A lone tyrosine stood out among the lysines and arginines at this site on HU, a bacterial DNA-binding protein. The binder was an antibody Fv. Its structures and the binding effects described here were all predicted, and none was measured.

Target: MKKTASNDNLVTKMEIVRDLAKKSKLTHSVAKDILNNLLDIIERNLKKEKRLQIIGFGSFYTKLRSARTAINPNTRKPVQVPEKKLVKFAPGKALREAVNKK

Starting Fv: VH: EVQLVESGGGLVQPGGSLRLSCAASGFIFSFNRMHWVRQAPGKGLEWVSAISSDSDLIYYADSVKGRFTISRDNSKNTLYLQMNSLRAEDTAVYYCARFSFEPPTYPDDGTVWGQGTLVTVSS VL: DIQMTQSPSSLSASVGDRVTITCQASQDIFDNLNWYQQKPGKAPKLLIYDADNLETGVPSRFSGSGSGTDFTFTISSLQPEDIATYYCQQSLTYPYTFGQGTKVEIK

Predicted structure:
């Protein structure tokens, strides 16, 4: 029975860590710590509604989804829901062009 | 009907203080981020301050930092602006606003401004 | 802070004319650009949000376009009730900042 590669179109955190370790000549443990710290830095700043701009790549920021009227799926009646922060990524020009390059 | 009504404006001397109020009705005030925006006579609009729905995040324009304090009382559906150390350049109509930059589900979900209250800082 | 530069500062046009106002941001604001109308003695009224979306109840003669740093607001056929001052405003980051305004008058 042929094993299906269910993740052919998916790169996982572990695979990113492995590639980071290889490219940077680091241990897997150190590369994992670096990635976790980067993700934590991103999260902490987005909680404070700061924009993270990585020039040549893109920006992470928050956009407010305003309080609004929604339909309760159980009662089918209008209900007010509070505002929420939506996390956004805006790719920079260089990244947009690189993805479309042959 | 969604309404925002400002009050507390008036004439004050430089160095004085005023507290503005904004009474909200027709929506769940505690669900919404609120803003103050001002307009000097004959001039453009200047954003002043914002406060999140739970008061955890508060922002000020540099021109008012350290002098103005935004606050809210969700039990009274009221937004406040405490203005201290007032200067002539603080003379303006002050608006409170609820901003919504999204497709509304209902007409009442959109952006709302009050009619403003005039603050005049003069000797 | 993100500066918003609006052009022109004033204009006069005839009823039925096409009117165009431009707005330039000092840095990339993506599509986070809104347009307001303000009539004398009144609070501003939101017309366009996120560059090209009409607010509820706004006539279809009003439109917006652009992204990044360059934005355009258009009234396709000017009406007498459109006499007002128009402002662009970025909503990407605090402080929200407005253009200096464009006063629109009927000839």
């Amino acid at each position: 029975m042929k094993k299906t590669a269910s993740n052919d179109n998916l790169v996982t955190k572990m695979e990113i860590v492995r590639d980071l370790a290889k490219k940077s000549k680091l241990t897997h443990s150190v590369a994992k710590d670096i990635l976790n710290n980067l993700l934590d830095i991103i999260e902490r700043n987005l909680k404070k509604e700061k924009r993270l701009q990585i020039i040549g790549f893109g920006s992470f920021y928050t956009k407010l989804r305003s309080a609004r009227t929604a339909i309760n799926p159980n009662t089918r009646k209008p209900v007010q829901v509070p505002e929420k922060k939506l996390v956004k990524f805006a790719p920079g020009k260089a990244l947009r062009e690189a993805v479309n390059k042959k | 009907e969604v309404q925002l009504v400002e009050s507390g404006g008036g004439l004050v001397q430089p160095g004085g203080s005023l507290r503005l109020s904004c009474a909200a009705s027709g929506f769940i005030f505690s669900f919404n981020r609120m803003h103050w925006v001002r307009q000097a006579p004959g001039k453009g609009l200047e954003w002043v301050s914002a406060i999140s729905s739970d008061s955890d995040l508060i922002y000020y324009a540099d021109s008012v930092k350290g002098r103005f304090t935004i606050s809210r009382d969700n039990s009274k559906n009221t937004l406040y602006l405490q203005m201290n150390s007032l200067r002539a350049e603080d003379t303006a109509v002050y608006y409170c606003a609820r901003f919504s930059f999204e497709p509304p589900t209902y007409p009442d979900d959109g952006t709302v401004w009050g009619q403003g209250t005039l603050v005049t800082v003069s000797s | 802070d993100i500066q918003m530069t609006q052009s022109p500062s004033s204009l006069s046009a005839s009823v039925g004319d096409r009117v165009t106002i431009t707005c330039q941001a000092s840095q990339d604001i993506f599509d986070n650009l809104n347009w307001y109308q303000q009539k004398p003695g009144k609070a501003p009224k939101l017309l366009i949000y996120d560059a090209d979306n009409l607010e509820t109840g706004v006539p279809s003669r009003f439109s917006g376009s652009g992204s990044g740093t360059d934005f355009t607001f258009t009234i396709s056929s000017l009406q007498p009730e459109d006499i007002a001052t128009y402002y662009c405003q970025q909503s990407l980051t605090y402080p929200y900042t407005f253009g200096q305004g464009t006063k629109v008058e009927i000839k």

H: and L: mark the binder's heavy and light chains, and unprefixed residues, such as that tyrosine, Y61, belong to HU. Numbering runs sequentially along each chain.

## Design 1

We begin with H:I28T in CDR-H1, where isoleucine rested against Q80. Predicted affinity was essentially unchanged. Threonine kept the contact, suggesting that a smaller, more polar branched side chain sufficed beside glutamine. The starting Fv remained the best design so far.

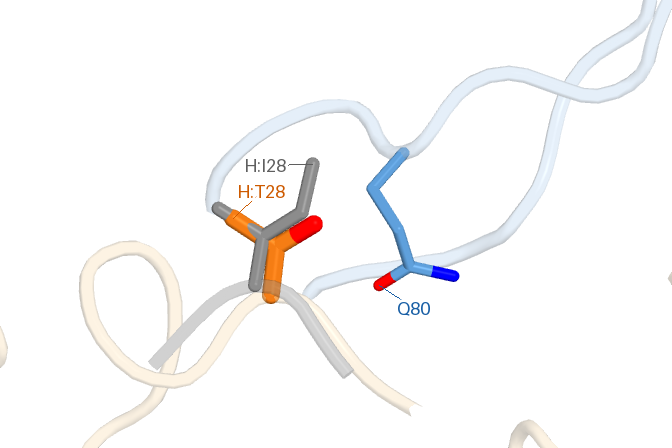
H:I28T beside Q80, with the old side chain gray, the new one orange and target residues blue. Throughout, dashed lines are the polar contacts of just the one model drawn; the discussion ignores those that don't recur across predictions.

## Design 2

Next came H:P103V, H:Y106F and H:D109S in CDR-H3. The proline had no steady contact, the tyrosine lay against T69 and P78, and the aspartate touched R68 and hydrogen-bonded to T69. The calculation strongly disfavored the trio, and no reliable pose emerged. Losing a carboxylate near arginine may have hurt, but no edit was isolated.

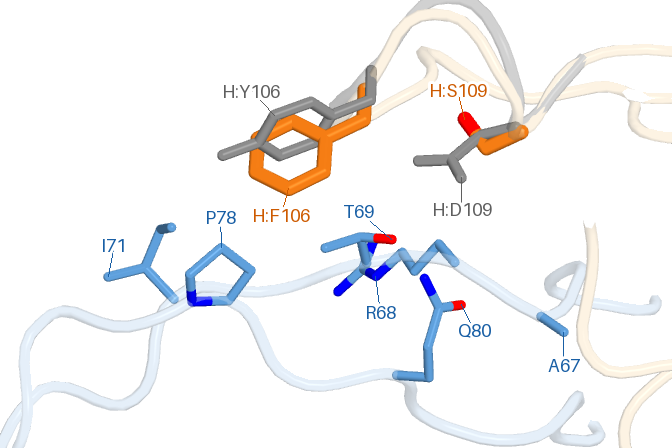
H:Y106F and H:D109S near R68, T69 and P78.

## Design 3

L:F30H replaced a CDR-L1 ring that leaned on Y61 and A90. It scored about level with the best design so far in silico and was not kept. Histidine held both contacts, probably because it also offered a flat aromatic face.

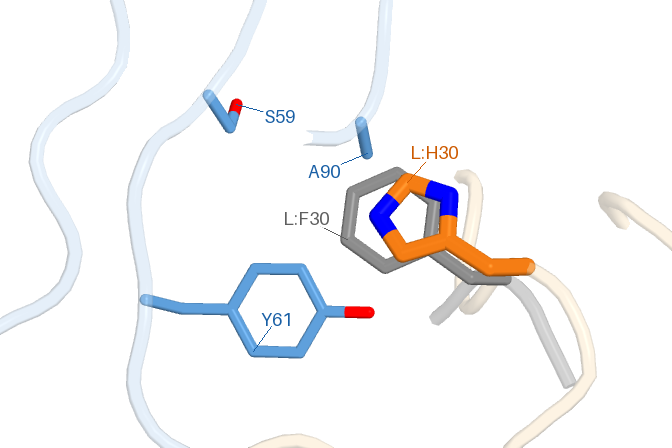
L:F30H with S59, Y61 and A90.

## Design 4

H:P103D altered a CDR-H3 proline with no steady hold on HU. The calculation was indifferent, and the proline stayed. Aspartate found no partner either, and although H:T105 lost its contacts with T69, those appeared dispensable.

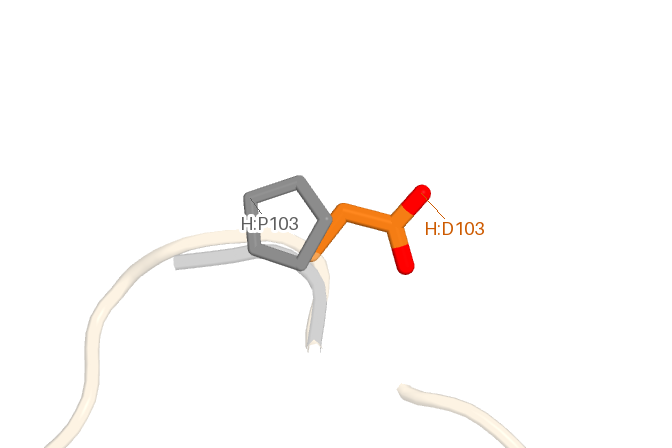
H:P103D, with no target residue close enough to draw.

## Design 5

This design combined H:S53E, H:Y59Q, H:F101Y and L:Y94R. In CDR-H2, H:S53 had hydrogen-bonded to E83 and H:Y59 to E49, while H:F101 grazed K63 and S66, and L:Y94 grazed E49. The set was expected to reduce affinity sharply. No trustworthy pose remained, so repulsion between the new glutamate and E83 was only one possible cause.

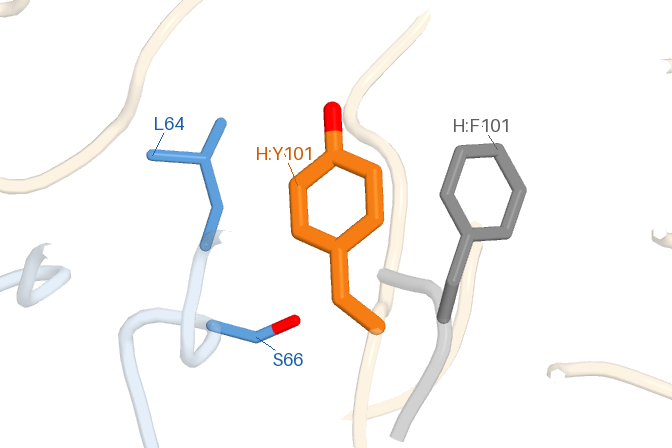
H:F101Y near L64 and S66.

## Design 6

Now consider H:S52F, H:Y106F, L:L92P and L:Y94G. H:S52 and L:Y94 had only brushed E83 and E49, respectively; H:Y106 lay on T69 and P78, and L:L92 on R51 and Y61. The variant underperformed badly in silico and could not be placed with confidence. Proline and glycine together may have reshaped CDR-L3, though the other edits could also have contributed.

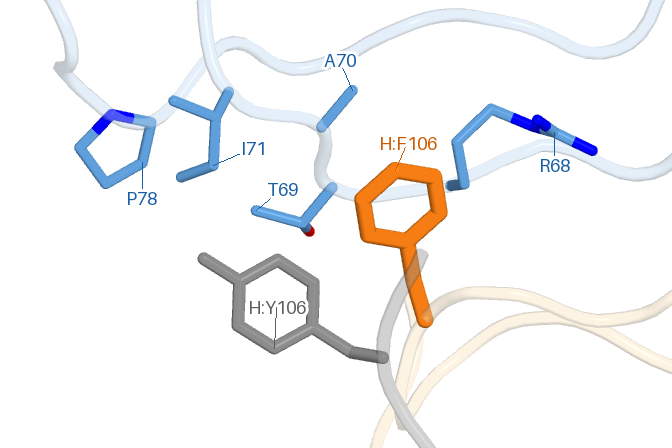
H:Y106F near T69 and P78.

## Design 7

Here the edits were H:F31W, H:R33F, H:Y59F and L:N32G. H:F31 had covered Q80, V81 and P82 and bonded backbone to backbone with E83. H:R33 had formed a salt bridge with E49 and contacted L64 and E83, while H:Y59 and L:N32 hydrogen-bonded to E49 and K63, respectively. The calculation heavily disfavored this design, leaving its pose uncertain. Stripping both polar partners from E49 was a plausible reason.

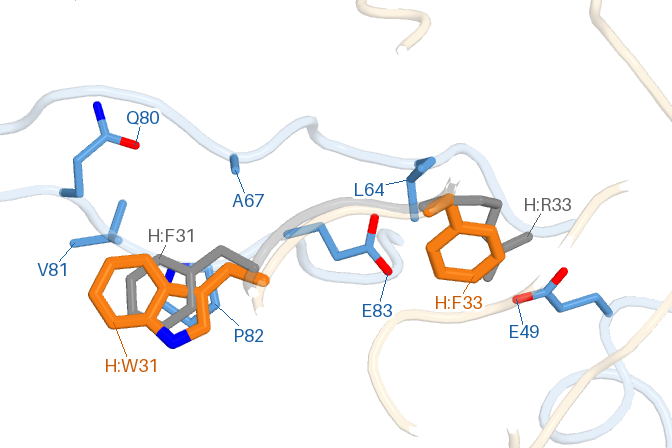
H:F31W and H:R33F laid onto the earlier design's pose, near E49, L64 and Q80 to E83.

## Design 8

H:S52N came with L:D28L, L:N32I and L:D50N. The first two positions had skimmed E83 and R51, while the others held K63 by a hydrogen bond and a salt bridge. Expected affinity hardly moved, and the starting Fv stayed ahead by default. Both bonds to K63 vanished and H:S53 lost its bonds to E83. Perhaps in compensation, the L:L28 backbone bonded to R51, H:R33 bridged to E83, and H:Y59 reached the K48 backbone.

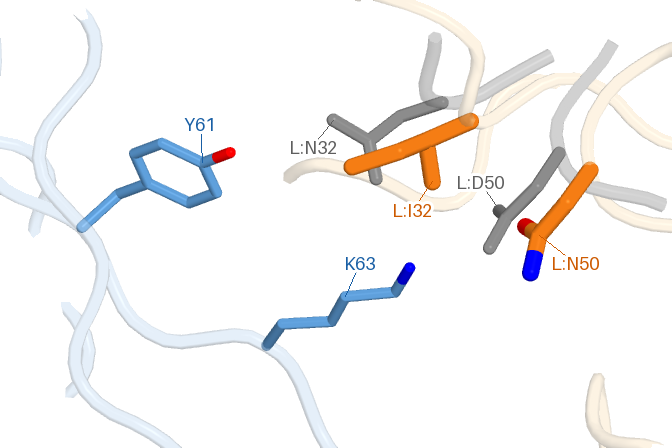
L:N32I and L:D50N beside Y61 and K63.

## Design 9

Then came H:E102T, H:G110K and L:T93I. The CDR-H3 glutamate had pressed against R65 and bonded to the S66 backbone; the other two had no steady contacts. The calculation favored this combination, making it the best design so far.

Threonine stayed against R65 and hydrogen-bonded to R68. The lysine found no partner, and the isoleucine just reached R51. That arginine also gained a backbone bond from L:D28 and contact with L:F30, while losing its bond to L:Q27. Closer packing around R51 may have helped, but the credit belonged to the set.

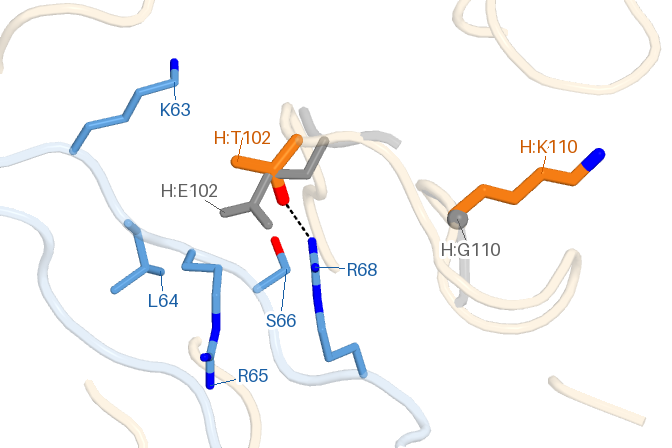
H:E102T and H:G110K near R65, S66 and R68.

## Design 10

On this new background came H:Y59K, L:Q27W and L:D28Q. The tyrosine had bonded to E49, L:Q27 grazed R51, and L:D28 bound R51 through its backbone. The result was roughly a tie in silico, so none was retained. Lysine bonded to the K48 backbone instead, and tryptophan only brushed Q53. Glutamine preserved the R51 bond, as a main-chain interaction would allow.

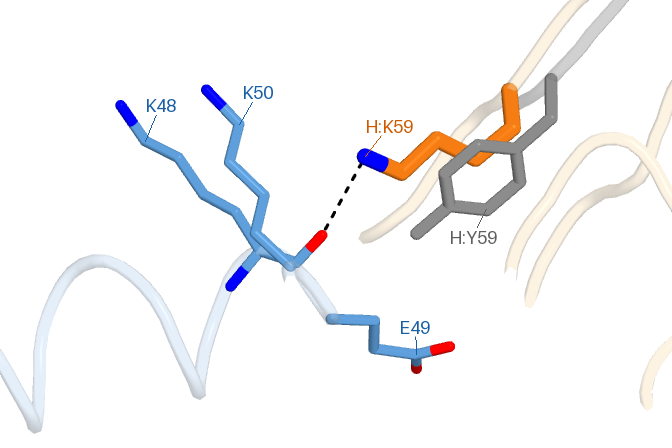
H:Y59K near K48, E49 and K50.

## Design 11

H:T102L replaced the threonine that touched R65 and bonded to R68. No real change in affinity was predicted, and threonine stayed. Leucine gave up the bond but lay against K63 and R65, whose long hydrocarbon stems may have offered an even trade.

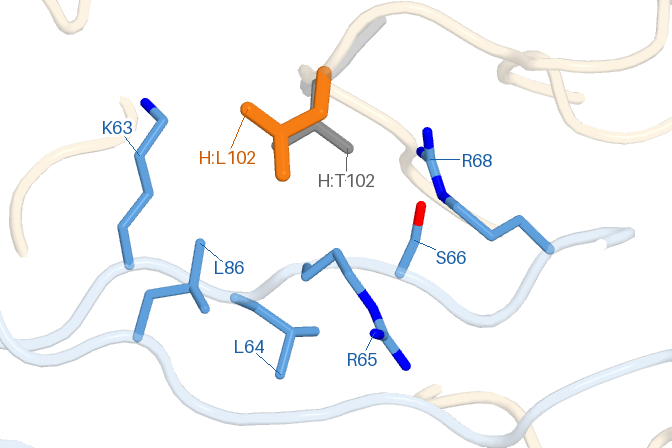
H:T102L among K63, R65, S66 and R68.

## Design 12

H:F31K, H:R33K and H:S53F changed three residues that all hydrogen-bonded to E83. H:F31 had also covered Q80 to P82, and H:R33 had paired with E49. This design was expected to reduce affinity greatly, and it yielded no dependable pose. Lysine kept arginine's charge but lacked its broad bonding head, which may have compounded the loss of a ring and a hydroxyl.

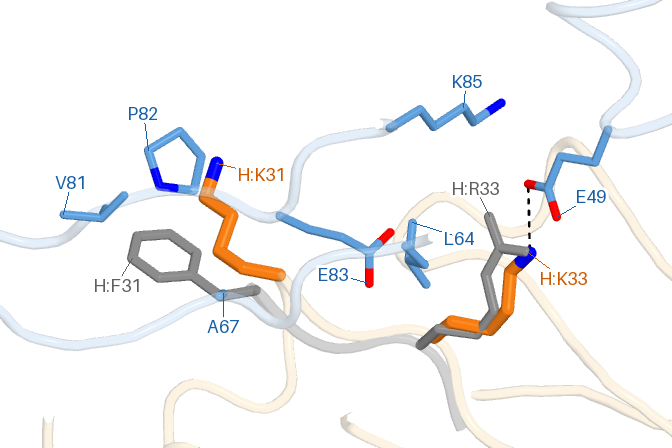
H:R33K and H:F31K near E49, V81, P82 and E83.

## Design 13

Next were H:R33P, H:F101L, H:D109P and L:D28G. H:R33 had engaged E49, L64 and E83; H:F101 skimmed K63 and S66; H:D109 held R68 and T69; and the L:D28 backbone bound R51. The variant severely underperformed in silico, with no convincing pose. The prolines removed two charged contacts and could have distorted their loops, though the edits were not separated.

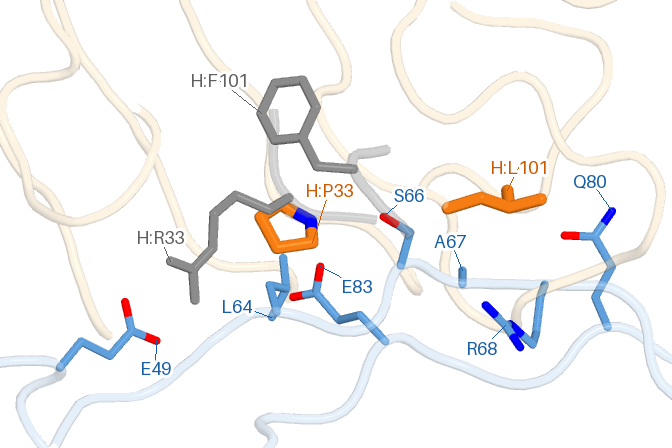
H:R33P and H:F101L laid onto the earlier design's pose, near E49, L64, S66 and E83.

## Design 14

L:F30S removed a ring that by now touched R51, S59, Y61 and A90. The calculation disfavored it. Serine scarcely reached Y61, and new bonds from H:I28 to Q80 and L:Q27 to R51 did not make up the loss. Since histidine had been tolerated earlier, the patch seemed to need a ring's bulk more than strict hydrophobicity.

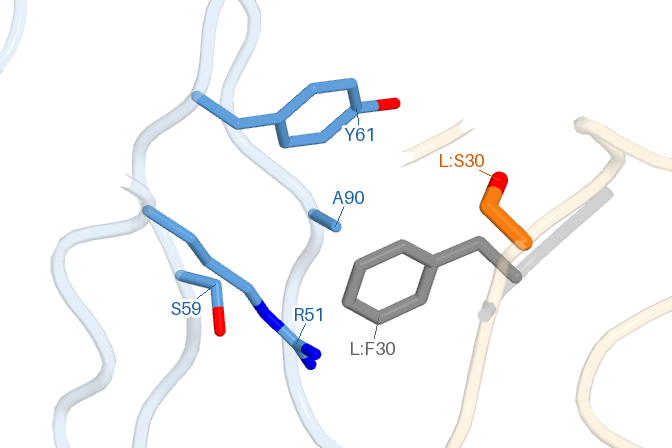
L:F30S with R51, S59, Y61 and A90.

## Design 15

H:L57N changed a CDR-H2 leucine that sat against E49. It was expected to enhance affinity and became the best design so far. Asparagine hydrogen-bonded to K85, H:S53 regained contacts with E83, and H:Y59 reached the K48 backbone, although H:S100 released S66. An amide probably suited these charged surroundings better than a hydrocarbon did.

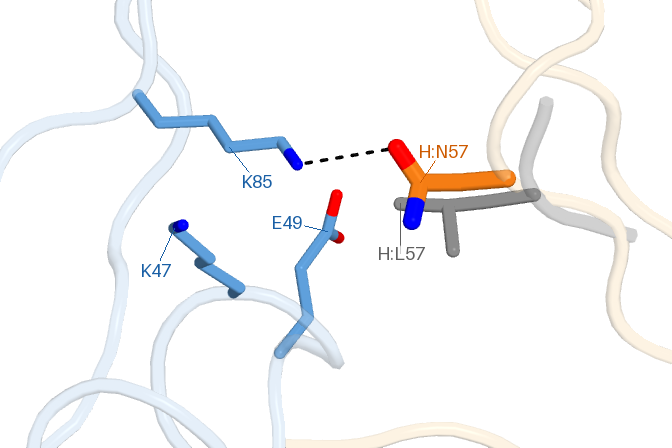
H:L57N among K47, E49 and K85.

## Design 16

H:P104D, H:T105K and H:Y106S in CDR-H3 accompanied L:L92F in CDR-L3. The proline had no steady partner, the threonine bonded to the T69 backbone, the tyrosine lay on T69 and P78, and the leucine touched R51 and Y61. This design outperformed the best design so far in silico and was kept.

The three new heavy-chain residues made almost no contact, while H:T102 gained bonds to S66 and H:F99 lost one. Phenylalanine retained R51 and Y61, where a ring could suit both arginine and tyrosine. The contacts alone did not settle which edit mattered.

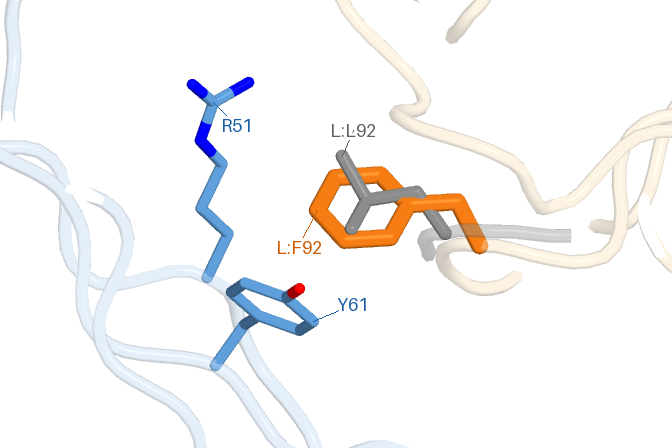
L:L92F beside R51 and Y61.

## The final design and what HU wants

Design 16 was the overall best, carrying H:L57N, H:E102T, H:P104D, H:T105K, H:Y106S, H:G110K, L:L92F and L:T93I. The calculation strongly favored it over the start, with moderate confidence in its interface.

Final Fv: VH: EVQLVESGGGLVQPGGSLRLSCAASGFIFSFNRMHWVRQAPGKGLEWVSAISSDSDNIYYADSVKGRFTISRDNSKNTLYLQMNSLRAEDTAVYYCARFSFTPDKSPDDKTVWGQGTLVTVSS VL: DIQMTQSPSSLSASVGDRVTITCQASQDIFDNLNWYQQKPGKAPKLLIYDADNLETGVPSRFSGSGSGTDFTFTISSLQPEDIATYYCQQSFIYPYTFGQGTKVEIK

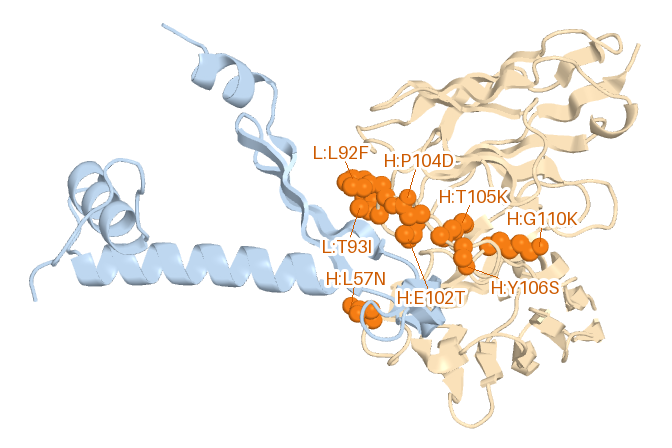
The final complex, with HU pale blue, the Fv pale orange and side chains that differ from the start as orange spheres.

The predictions favored rings against R51 and Y61, most clearly at L:30 and more tentatively at L:92. Around E49, E83 and K85 they favored polar partners: arginine at H:33, serine at H:53 and, on direct evidence, asparagine at H:57. H:F31 covered Q80 to P82, H:D109 held R68 and T69, and H:102 accepted threonine or leucine. The bonds to K63 and the contacts of H:T105 and H:Y106 looked replaceable.

The predictions argued against shrinking L:F30 to serine. They also urged caution in replacing H:F31, H:R33, H:S53 or H:D109, or putting proline at contact positions, although those warnings came only from combined edits.